# Comparing nanobody mutations against an N-acetyltransferase

The target is an N-acetyltransferase from Campylobacterales.

Target sequence: MILKAQKYHLEALYQIEQECFGDDIYMLSKNNIAYHIKKGNILIYLSNQKIAGYILTINYKHSIRIYSLAIRQEFLKMGIATKLCQKVIQTSAKKVYLEVRKSNQIAIKLYEKLGFKIIKELPLYYQNEDGLKMLYS

Starting nanobody sequence: QVQLVESGGGVVQPGRSLRLSCAASGFTVDDNDLGWYRQAPGKQRELVAYIFLFGVGTRYADSVKGRFTISRDNSKNTMYLQMNSLKPEDTAVYYCARLDSAHSPGEYWGQGTQVTVSS

Here is the predicted structure of the unmutated complex.
């Protein structure tokens, strides 16, 4: 069941962020997550009363950007990321963009199956790793 | 075209201050993640300071906490790095960057501005 995140989901969402991105210097803080809850930017997937994952989107005038997507370890390989992305695509009248590391073949394959197309390679000279910009229109 | 242009570098004595500017075009600084990075000779480029989109938070490298402040002025579409109490260890080329998503660096970098702290 996919729901818009509420204030009382904050601690659980922060735990998911720590689990998935705890080693990442760009990990979202509790305050960042609270801001996006308030703005209605976060959808959660509930499975058996547990938050299995979330998708965070930024709504621009003519497009929607998938800013972050995270699934808890115990809920991987259950199609939850697909269902969250489908919800964004199905409820949006706008183009949906995202950026993904070229090495993340699992995510790229998921997005291609959803109808996203690679529209641009993004040289990441700093880390010797390229990214891909993908579009659903 | 997305473009980032740094300015404000120079040569200063230890203990002095500098303010770096990063003028952005082709995108709005408010709704994008932005960061300052630096690279000293023979070292890898490292994060110095980072500001999350919509100004909901900042991050700093441990070596600069309490001395450096990242900020932005949305009306001028410009990001700043205020660098106080400068040390010789802060000598580096400083770059501004736009990050394209959470948890990954972005593709857009400025040309860099040299900061040299020496007596």
């Amino acid at each position: 069941m996919i729901l818009k995140a509420q204030k009382y989901h904050l601690e659980a969402l922060y735990q998911i962020e720590q689990e998935c991105f705890g080693d990442d210097i760009y990990m979202l803080s509790k305050n960042n997550i609270a801001y996006h809850i308030k703005k209605g930017n976060i959808l959660i997937y509930l499975s058996n009363q547990k938050i299995a994952g979330y998708i965070l989107t930024i709504n621009y005038k003519h497009s929607i950007r998938i800013y972050s997507l995270a699934i808890r370890q115990e809920f991987l390989k259950m199609g939850i990321a697909t269902k969250l992305c489908q919800k964004v695509i199905q409820t949006s009248a706008k183009k949906v963009y995202l950026e993904v590391r070229k090495s993340n073949q699992i995510a790229i394959k998921l997005y291609e199956k959803l109808g996203f197309k690679i529209i641009k390679e993004l040289p990441l000279y700093y880390q010797n790793e390229d990214g891909l910009k993908m579009l659903y229109s | 075209q997305v473009q980032l242009v740094e300015s404000g570098g120079g040569v200063v004595q230890p203990g002095r201050s500098l303010r770096l500017s990063c003028a952005a075009s082709g995108f709005t600084v408010d709704d994008n993640d932005l960061g300052w990075y630096r690279q000293a000779p023979g070292k890898q480029r490292e994060l110095v300071a980072y500001i999350f989109l919509f100004g909901v938070g900042t991050r700093y490298a441990d070596s600069v906490k309490g001395r450096f402040t990242i900020s932005r002025d949305n009306s001028k579409n410009t990001m700043y790095l205020q660098m106080n109490s400068l040390k010789p260890e802060d000598t580096a080329v400083y770059y501004c960057a736009r990050l394209d998503s959470a948890h990954s660096p972005g593709e857009y970098w400025g040309q860099g501005t040299q900061v040299t702290v020496s007596s």

Nothing here is measured: every structure and every effect on binding is a computer prediction.

## Round 1: What does serine 101 to aspartate do?

The starting nanobody is our template, the best design so far. Its Ser101, in the CDR3 loop, grazes the target's Arg65, Tyr67 and Glu99.

Result: Predicted affinity decreases sharply, and no reliable binding pose emerges. Repulsion from target Glu99 may outweigh any attraction to Arg65.

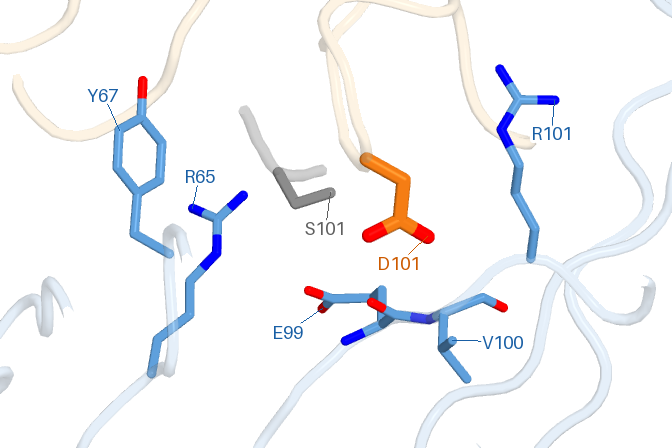
Serine 101 (gray) to aspartate (orange), overlaid on the template's pose, with target residues including Arg65, Tyr67 and Glu99 in blue. Throughout, dashed lines are the polar contacts of just the one model drawn; the text counts only contacts that most of the models share.

## Round 2: How does tyrosine 50 to tryptophan fare?

The binder's Tyr50, in CDR2, rests against target Tyr26.

Result: Predicted affinity decreases. The binder's placement becomes uncertain, perhaps because the double ring is too bulky for this spot.

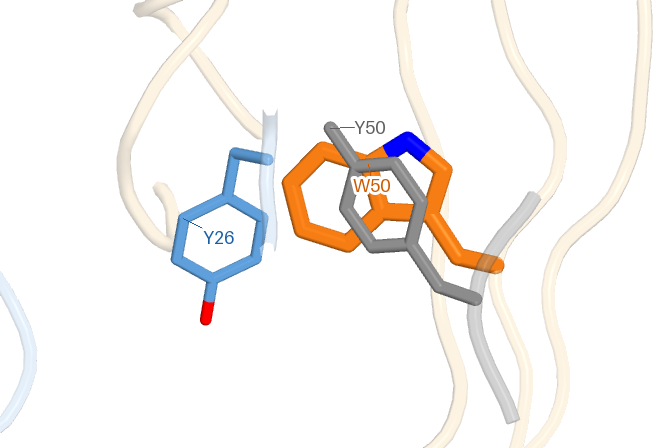
Tyrosine 50 to tryptophan, beside target Tyr26.

## Round 3: What about valine 56 to asparagine?

Val56, also in CDR2, lies against the target's helical residues Asn32 and Tyr35.

Result: There is a large decrease in predicted affinity, with no dependable pose. A polar amide is probably a poor substitute for valine's nonpolar surface.

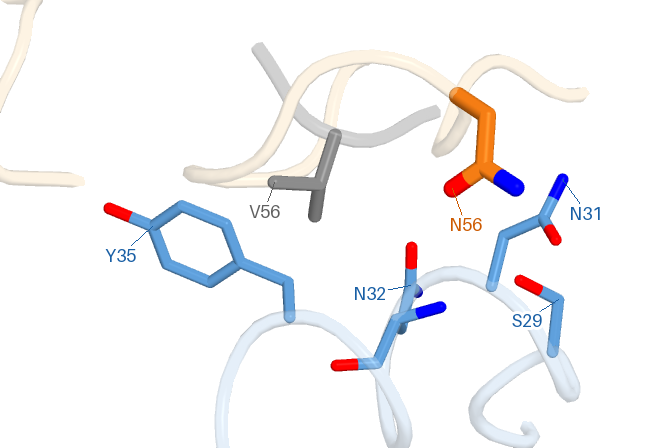
Valine 56 to asparagine, overlaid on the template's pose near target Asn32 and Tyr35.

## Round 4: What follows from alanine 102 to tryptophan?

In CDR3, Ala102 nestles against target Leu28 and Tyr67, and its backbone hydrogen-bonds to that of Tyr67.

Result: Predicted affinity decreases steeply, and the complex is poorly defined. With the backbones so close, there is likely no room for a large ring.

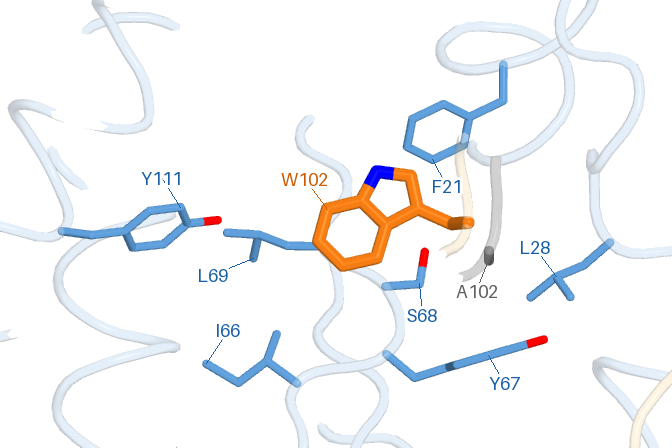
Alanine 102 to tryptophan, among target Phe21, Leu28 and Tyr67.

## Round 5: How does aspartate 33 to leucine compare?

Asp33, in CDR1, touches target Tyr67 and hydrogen-bonds to it.

Result: The mutation greatly decreases predicted affinity and leaves no trustworthy pose. Leucine is similar in size but cannot make that hydrogen bond, a plausible cause.

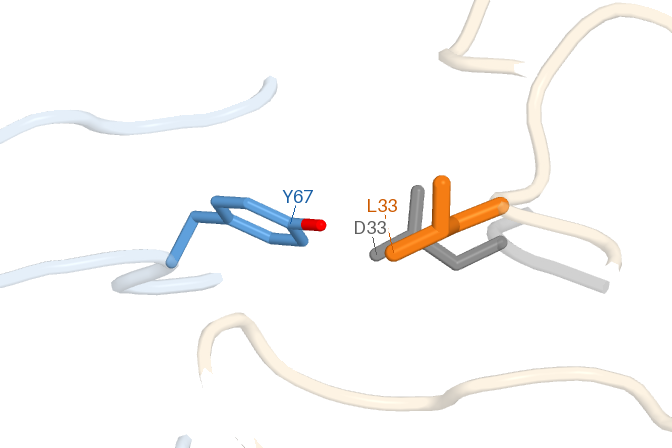
Aspartate 33 to leucine, beside target Tyr67.

## Round 6: What does histidine 103 to phenylalanine do?

His103, in CDR3, hydrogen-bonds to the target's Glu17, Asp24 and Ser68 while contacting Phe21, Asp24 and Met27.

Result: Predicted affinity decreases sharply, and the binder cannot be placed with confidence. Phenylalanine keeps a ring but lacks nitrogens, which probably leaves the polar partners unsatisfied.

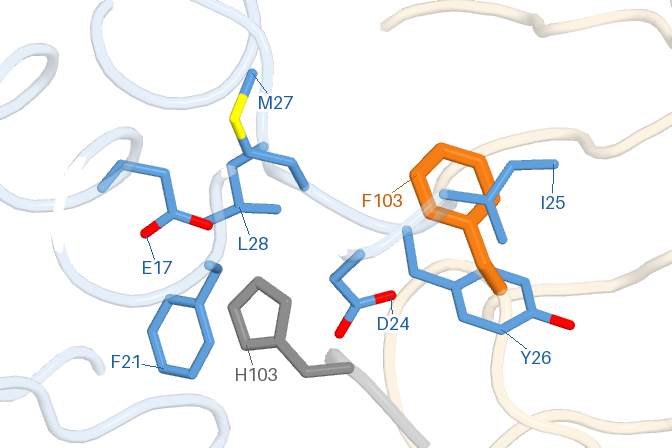
Histidine 103 to phenylalanine, overlaid on the template's pose near target Glu17, Phe21 and Asp24.

## Round 7: What about phenylalanine 52 to tyrosine?

The ring of Phe52, in CDR2, presses against target Leu28 and Asn32.

Result: One added hydroxyl brings a large decrease in predicted affinity. There is no reliable pose to inspect, but the group may be crowded or buried without a partner.

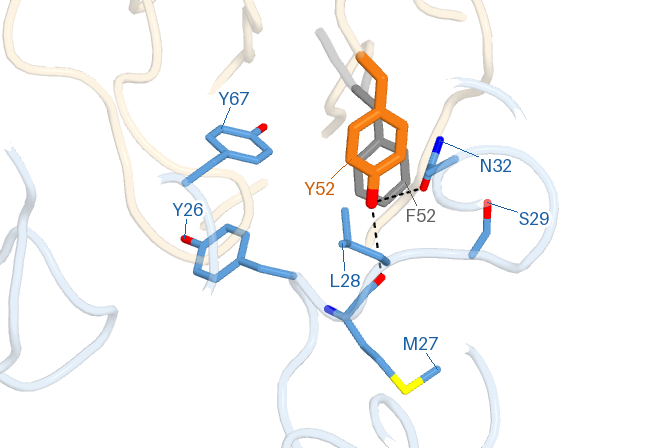
Phenylalanine 52 to tyrosine, near target Tyr26, Leu28 and Asn32.

## Round 8: How does valine 56 to histidine fare?

This mutation puts a polar ring where the binder's Val56 meets target Asn32 and Tyr35.

Result: Predicted affinity decreases greatly, and the pose is uncertain. As with asparagine, polarity seems unwelcome here.

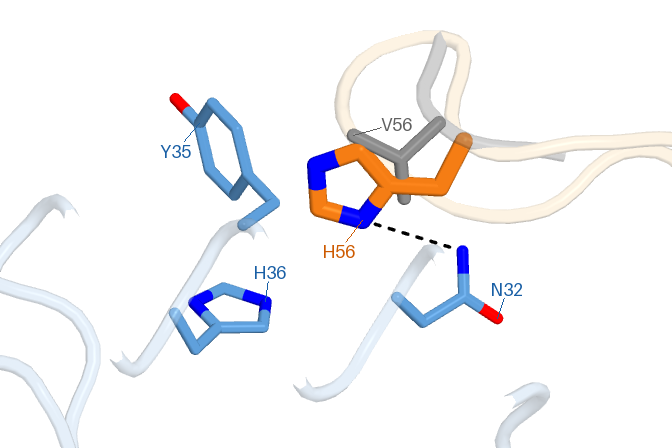
Valine 56 to histidine, facing target Asn32, Tyr35 and His36.

## Round 9: How does valine 56 to leucine compare?

The same valine, against target Asn32 and Tyr35, now becomes a longer aliphatic residue.

Result: Predicted affinity increases, and this variant becomes the template. Leu56 keeps both contacts and also reaches target His36. Nearby, binder Phe52 trades its contact with target Asn32 for one with Tyr26. All three substitutions at position 56 fit a preference for nonpolar side chains, with leucine's reach a likely bonus.

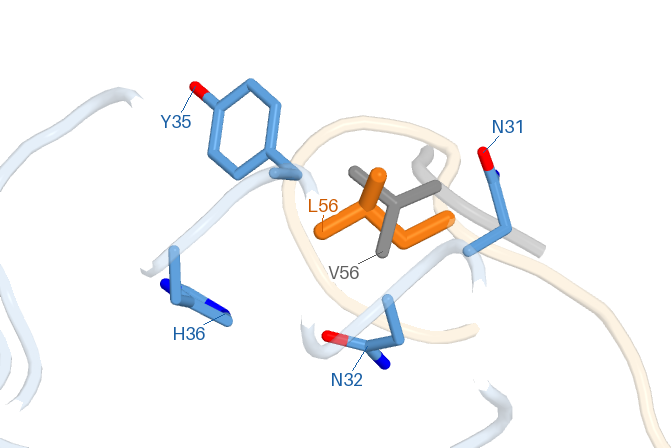
Valine 56 to leucine, facing target Asn32, Tyr35 and His36.

## Round 10: What follows from leucine 99 to serine?

In the new template, Leu99 of CDR3 hydrogen-bonds to target Arg65 through its backbone.

Result: Predicted affinity increases sharply, so Ser99 joins Leu56 in the template. Serine itself only brushes target Arg65. However, binder Asn32 gains a hydrogen bond to that arginine, and binder Ser101 settles against target Tyr67.

A smaller side chain may let the loops seat better. The contacts explain this only partly, since binder Asp100 loses backbone bonds to target Arg65 and Tyr125, and binder Arg98 now lies near the like-charged Arg65.

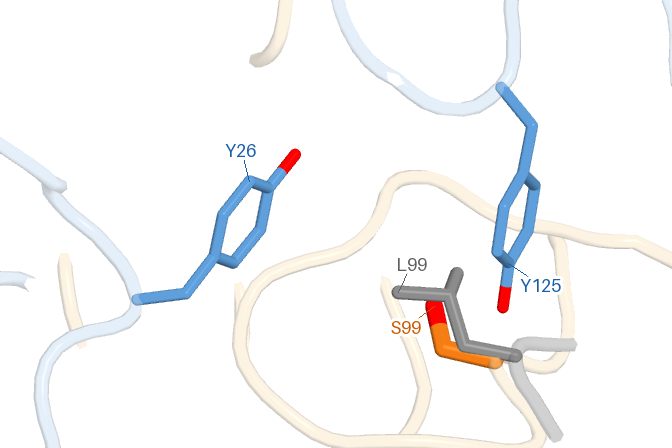
Leucine 99 to serine, shown with target Tyr26 and Tyr125.

## Round 11: What does serine 104 to glycine do?

Ser104, in CDR3, sits against target Tyr125.

Result: Removing the side chain decreases predicted affinity. Gly104 only skims target Tyr26 and Tyr125. Although other CDR3 residues gain contacts, lost packing and a floppier loop may cost more.

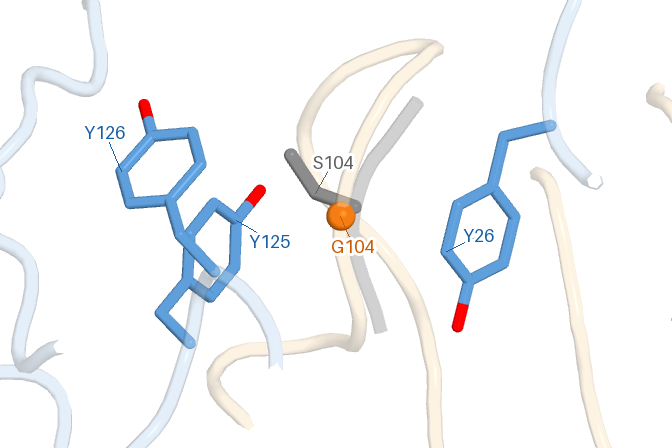
Serine 104 to glycine, near target Tyr26, Tyr125 and Tyr126.

## Round 12: What about aspartate 31 to glutamate?

Asp31, in CDR1, leans on target Tyr60 and makes a backbone hydrogen bond to it.

Result: Predicted affinity decreases. Glu31 keeps the bond but loses the packing. With charge unchanged, the extra length is the likely problem.

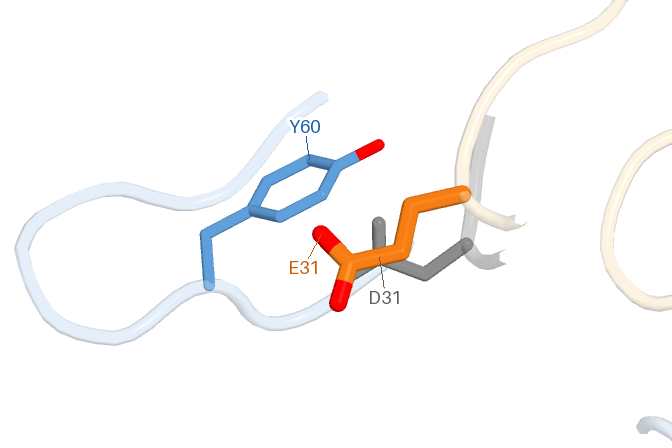
Aspartate 31 to glutamate, beside target Tyr60.

## Round 13: How does asparagine 32 to tryptophan fare?

The binder's own Asn32, in CDR1, hydrogen-bonds to target Arg65.

Result: The swap decreases predicted affinity. Trp32 lies against the arginine without that bond, while binder Asp31 and Leu53 lose their packing with target Tyr60 and Ile58, respectively. The bulky ring appears to unsettle its neighbors.

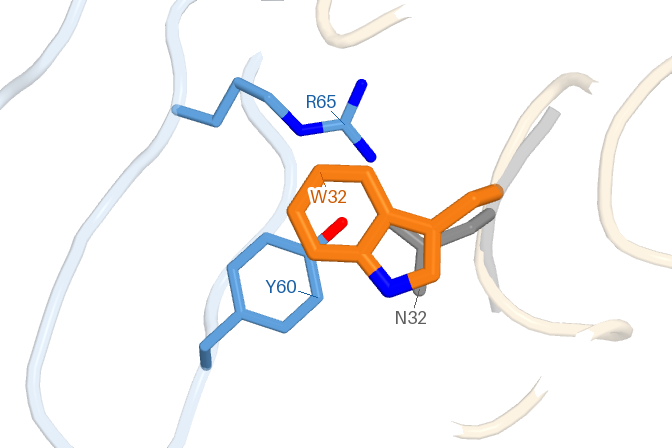
Asparagine 32 to tryptophan, near target Tyr60 and Arg65.

## Round 14: What follows from aspartate 33 to lysine?

This mutation reverses the charge of binder Asp33, the hydrogen-bond partner of target Tyr67.

Result: Predicted affinity decreases. Lys33 contacts target Tyr26 instead, and binder Leu56 loses touch with target His36. Together with the leucine variant, this suggests that aspartate's bond to Tyr67 matters.

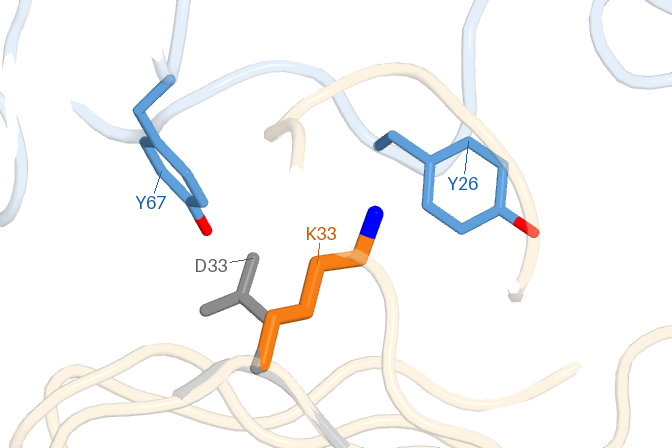
Aspartate 33 to lysine, with target Tyr26 and Tyr67.

## Round 15: What does proline 105 to aspartate do?

Pro105, in CDR3, rests on target Tyr125.

Result: Predicted affinity increases, and Asp105 is carried into the template. It hydrogen-bonds to target Tyr26, touches Gln127 and pairs backbone to backbone with Tyr125. Binder Asp100 and Ser101 also gain backbone bonds to Tyr125. Unlike proline, aspartate offers a backbone NH and a polar side chain, which probably support this network.

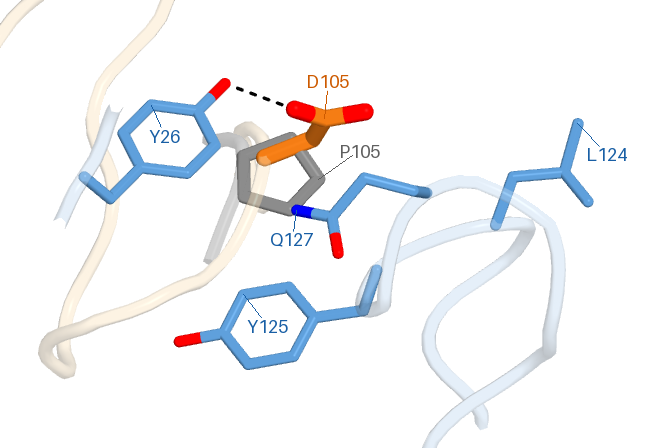
Proline 105 to aspartate, among target Tyr26, Tyr125 and Gln127.

## Round 16: How does tyrosine 50 to isoleucine compare?

Here a branched side chain replaces the ring of binder Tyr50, which still contacts target Tyr26.

Result: A large decrease in predicted affinity follows. Ile50 scarcely reaches target Ile25 and Tyr26. Binder Phe52 also loses Tyr26, and binder Asn32 and Arg59 lose hydrogen bonds to target Arg65 and Ile25, respectively. Given the tryptophan result, a tyrosine-sized ring seems to fit best.

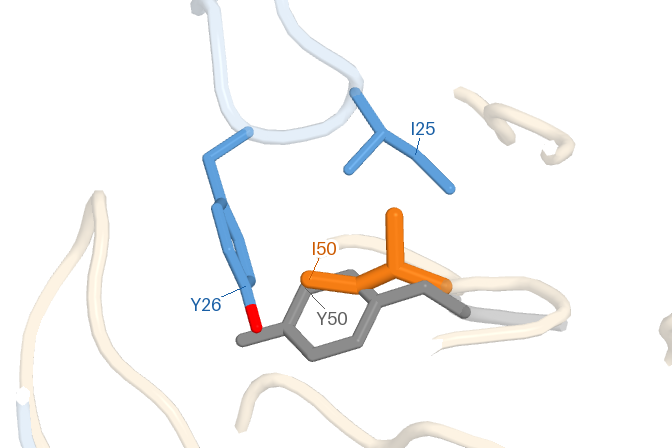
Tyrosine 50 to isoleucine, beside target Ile25 and Tyr26.

## Round 17: What about histidine 103 to leucine?

In the current template, His103 hydrogen-bonds to target Glu17 and lies against Phe21 and Tyr26.

Result: Predicted affinity decreases steeply. The binder adopts a different pose, with Leu103 in faint contact with target Lys120 and Leu122. Both nonpolar replacements fare badly, suggesting that histidine's hydrogen bonding helps anchor the loop.

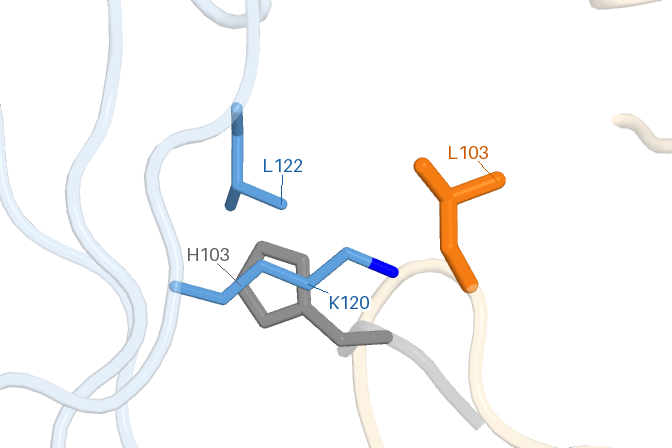
Histidine 103 to leucine, with the template overlaid on the variant's pose near target Lys120 and Leu122.

## What this target wants from a binder

The best design combines valine 56 to leucine, leucine 99 to serine and proline 105 to aspartate. Its predicted affinity is far above that of the starting nanobody, and its interface is modelled with confidence.

Final sequence: QVQLVESGGGVVQPGRSLRLSCAASGFTVDDNDLGWYRQAPGKQRELVAYIFLFGLGTRYADSVKGRFTISRDNSKNTMYLQMNSLKPEDTAVYYCARSDSAHSDGEYWGQGTQVTVSS

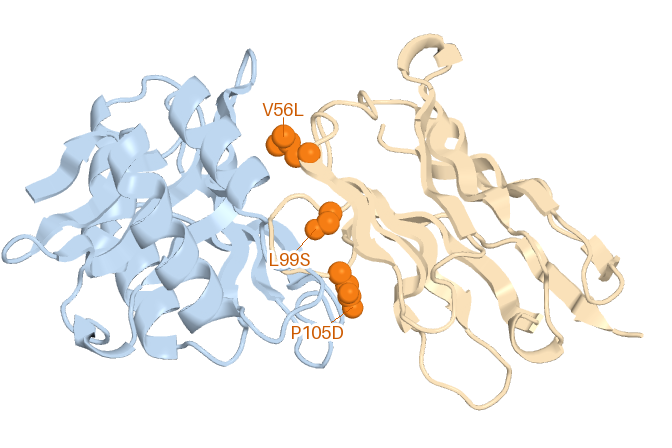
The final complex, with the target pale blue, the binder pale orange and the mutated side chains Leu56, Ser99 and Asp105 as orange spheres.

In CDR2, the predictions favor closely fitted aromatic and nonpolar side chains: Tyr50 and Phe52 against target Tyr26, and Leu56 along the target helix bearing Asn32, Tyr35 and His36. In CDR1 they favor short polar residues, with Asp31, Asn32 and Asp33 meeting target Tyr60, Arg65 and Tyr67, respectively.

In CDR3, they favor small residues at 99, 101 and 102, a histidine at 103 to bond with target Glu17, and the polar pair Ser104 and Asp105 against target Tyr125. Binder Asp100 and Glu107 add modelled salt bridges with the target's Arg65, Lys120 and Lys133, though no round tests these two positions.

The predictions argue against polar residues at binder position 56, nonpolar ones at 33 or 103, a positive charge at 33 and a negative one at 101. They also disfavor extra bulk at 31, 32, 50, 52 or 102, and trimming the side chains at 50 or 104.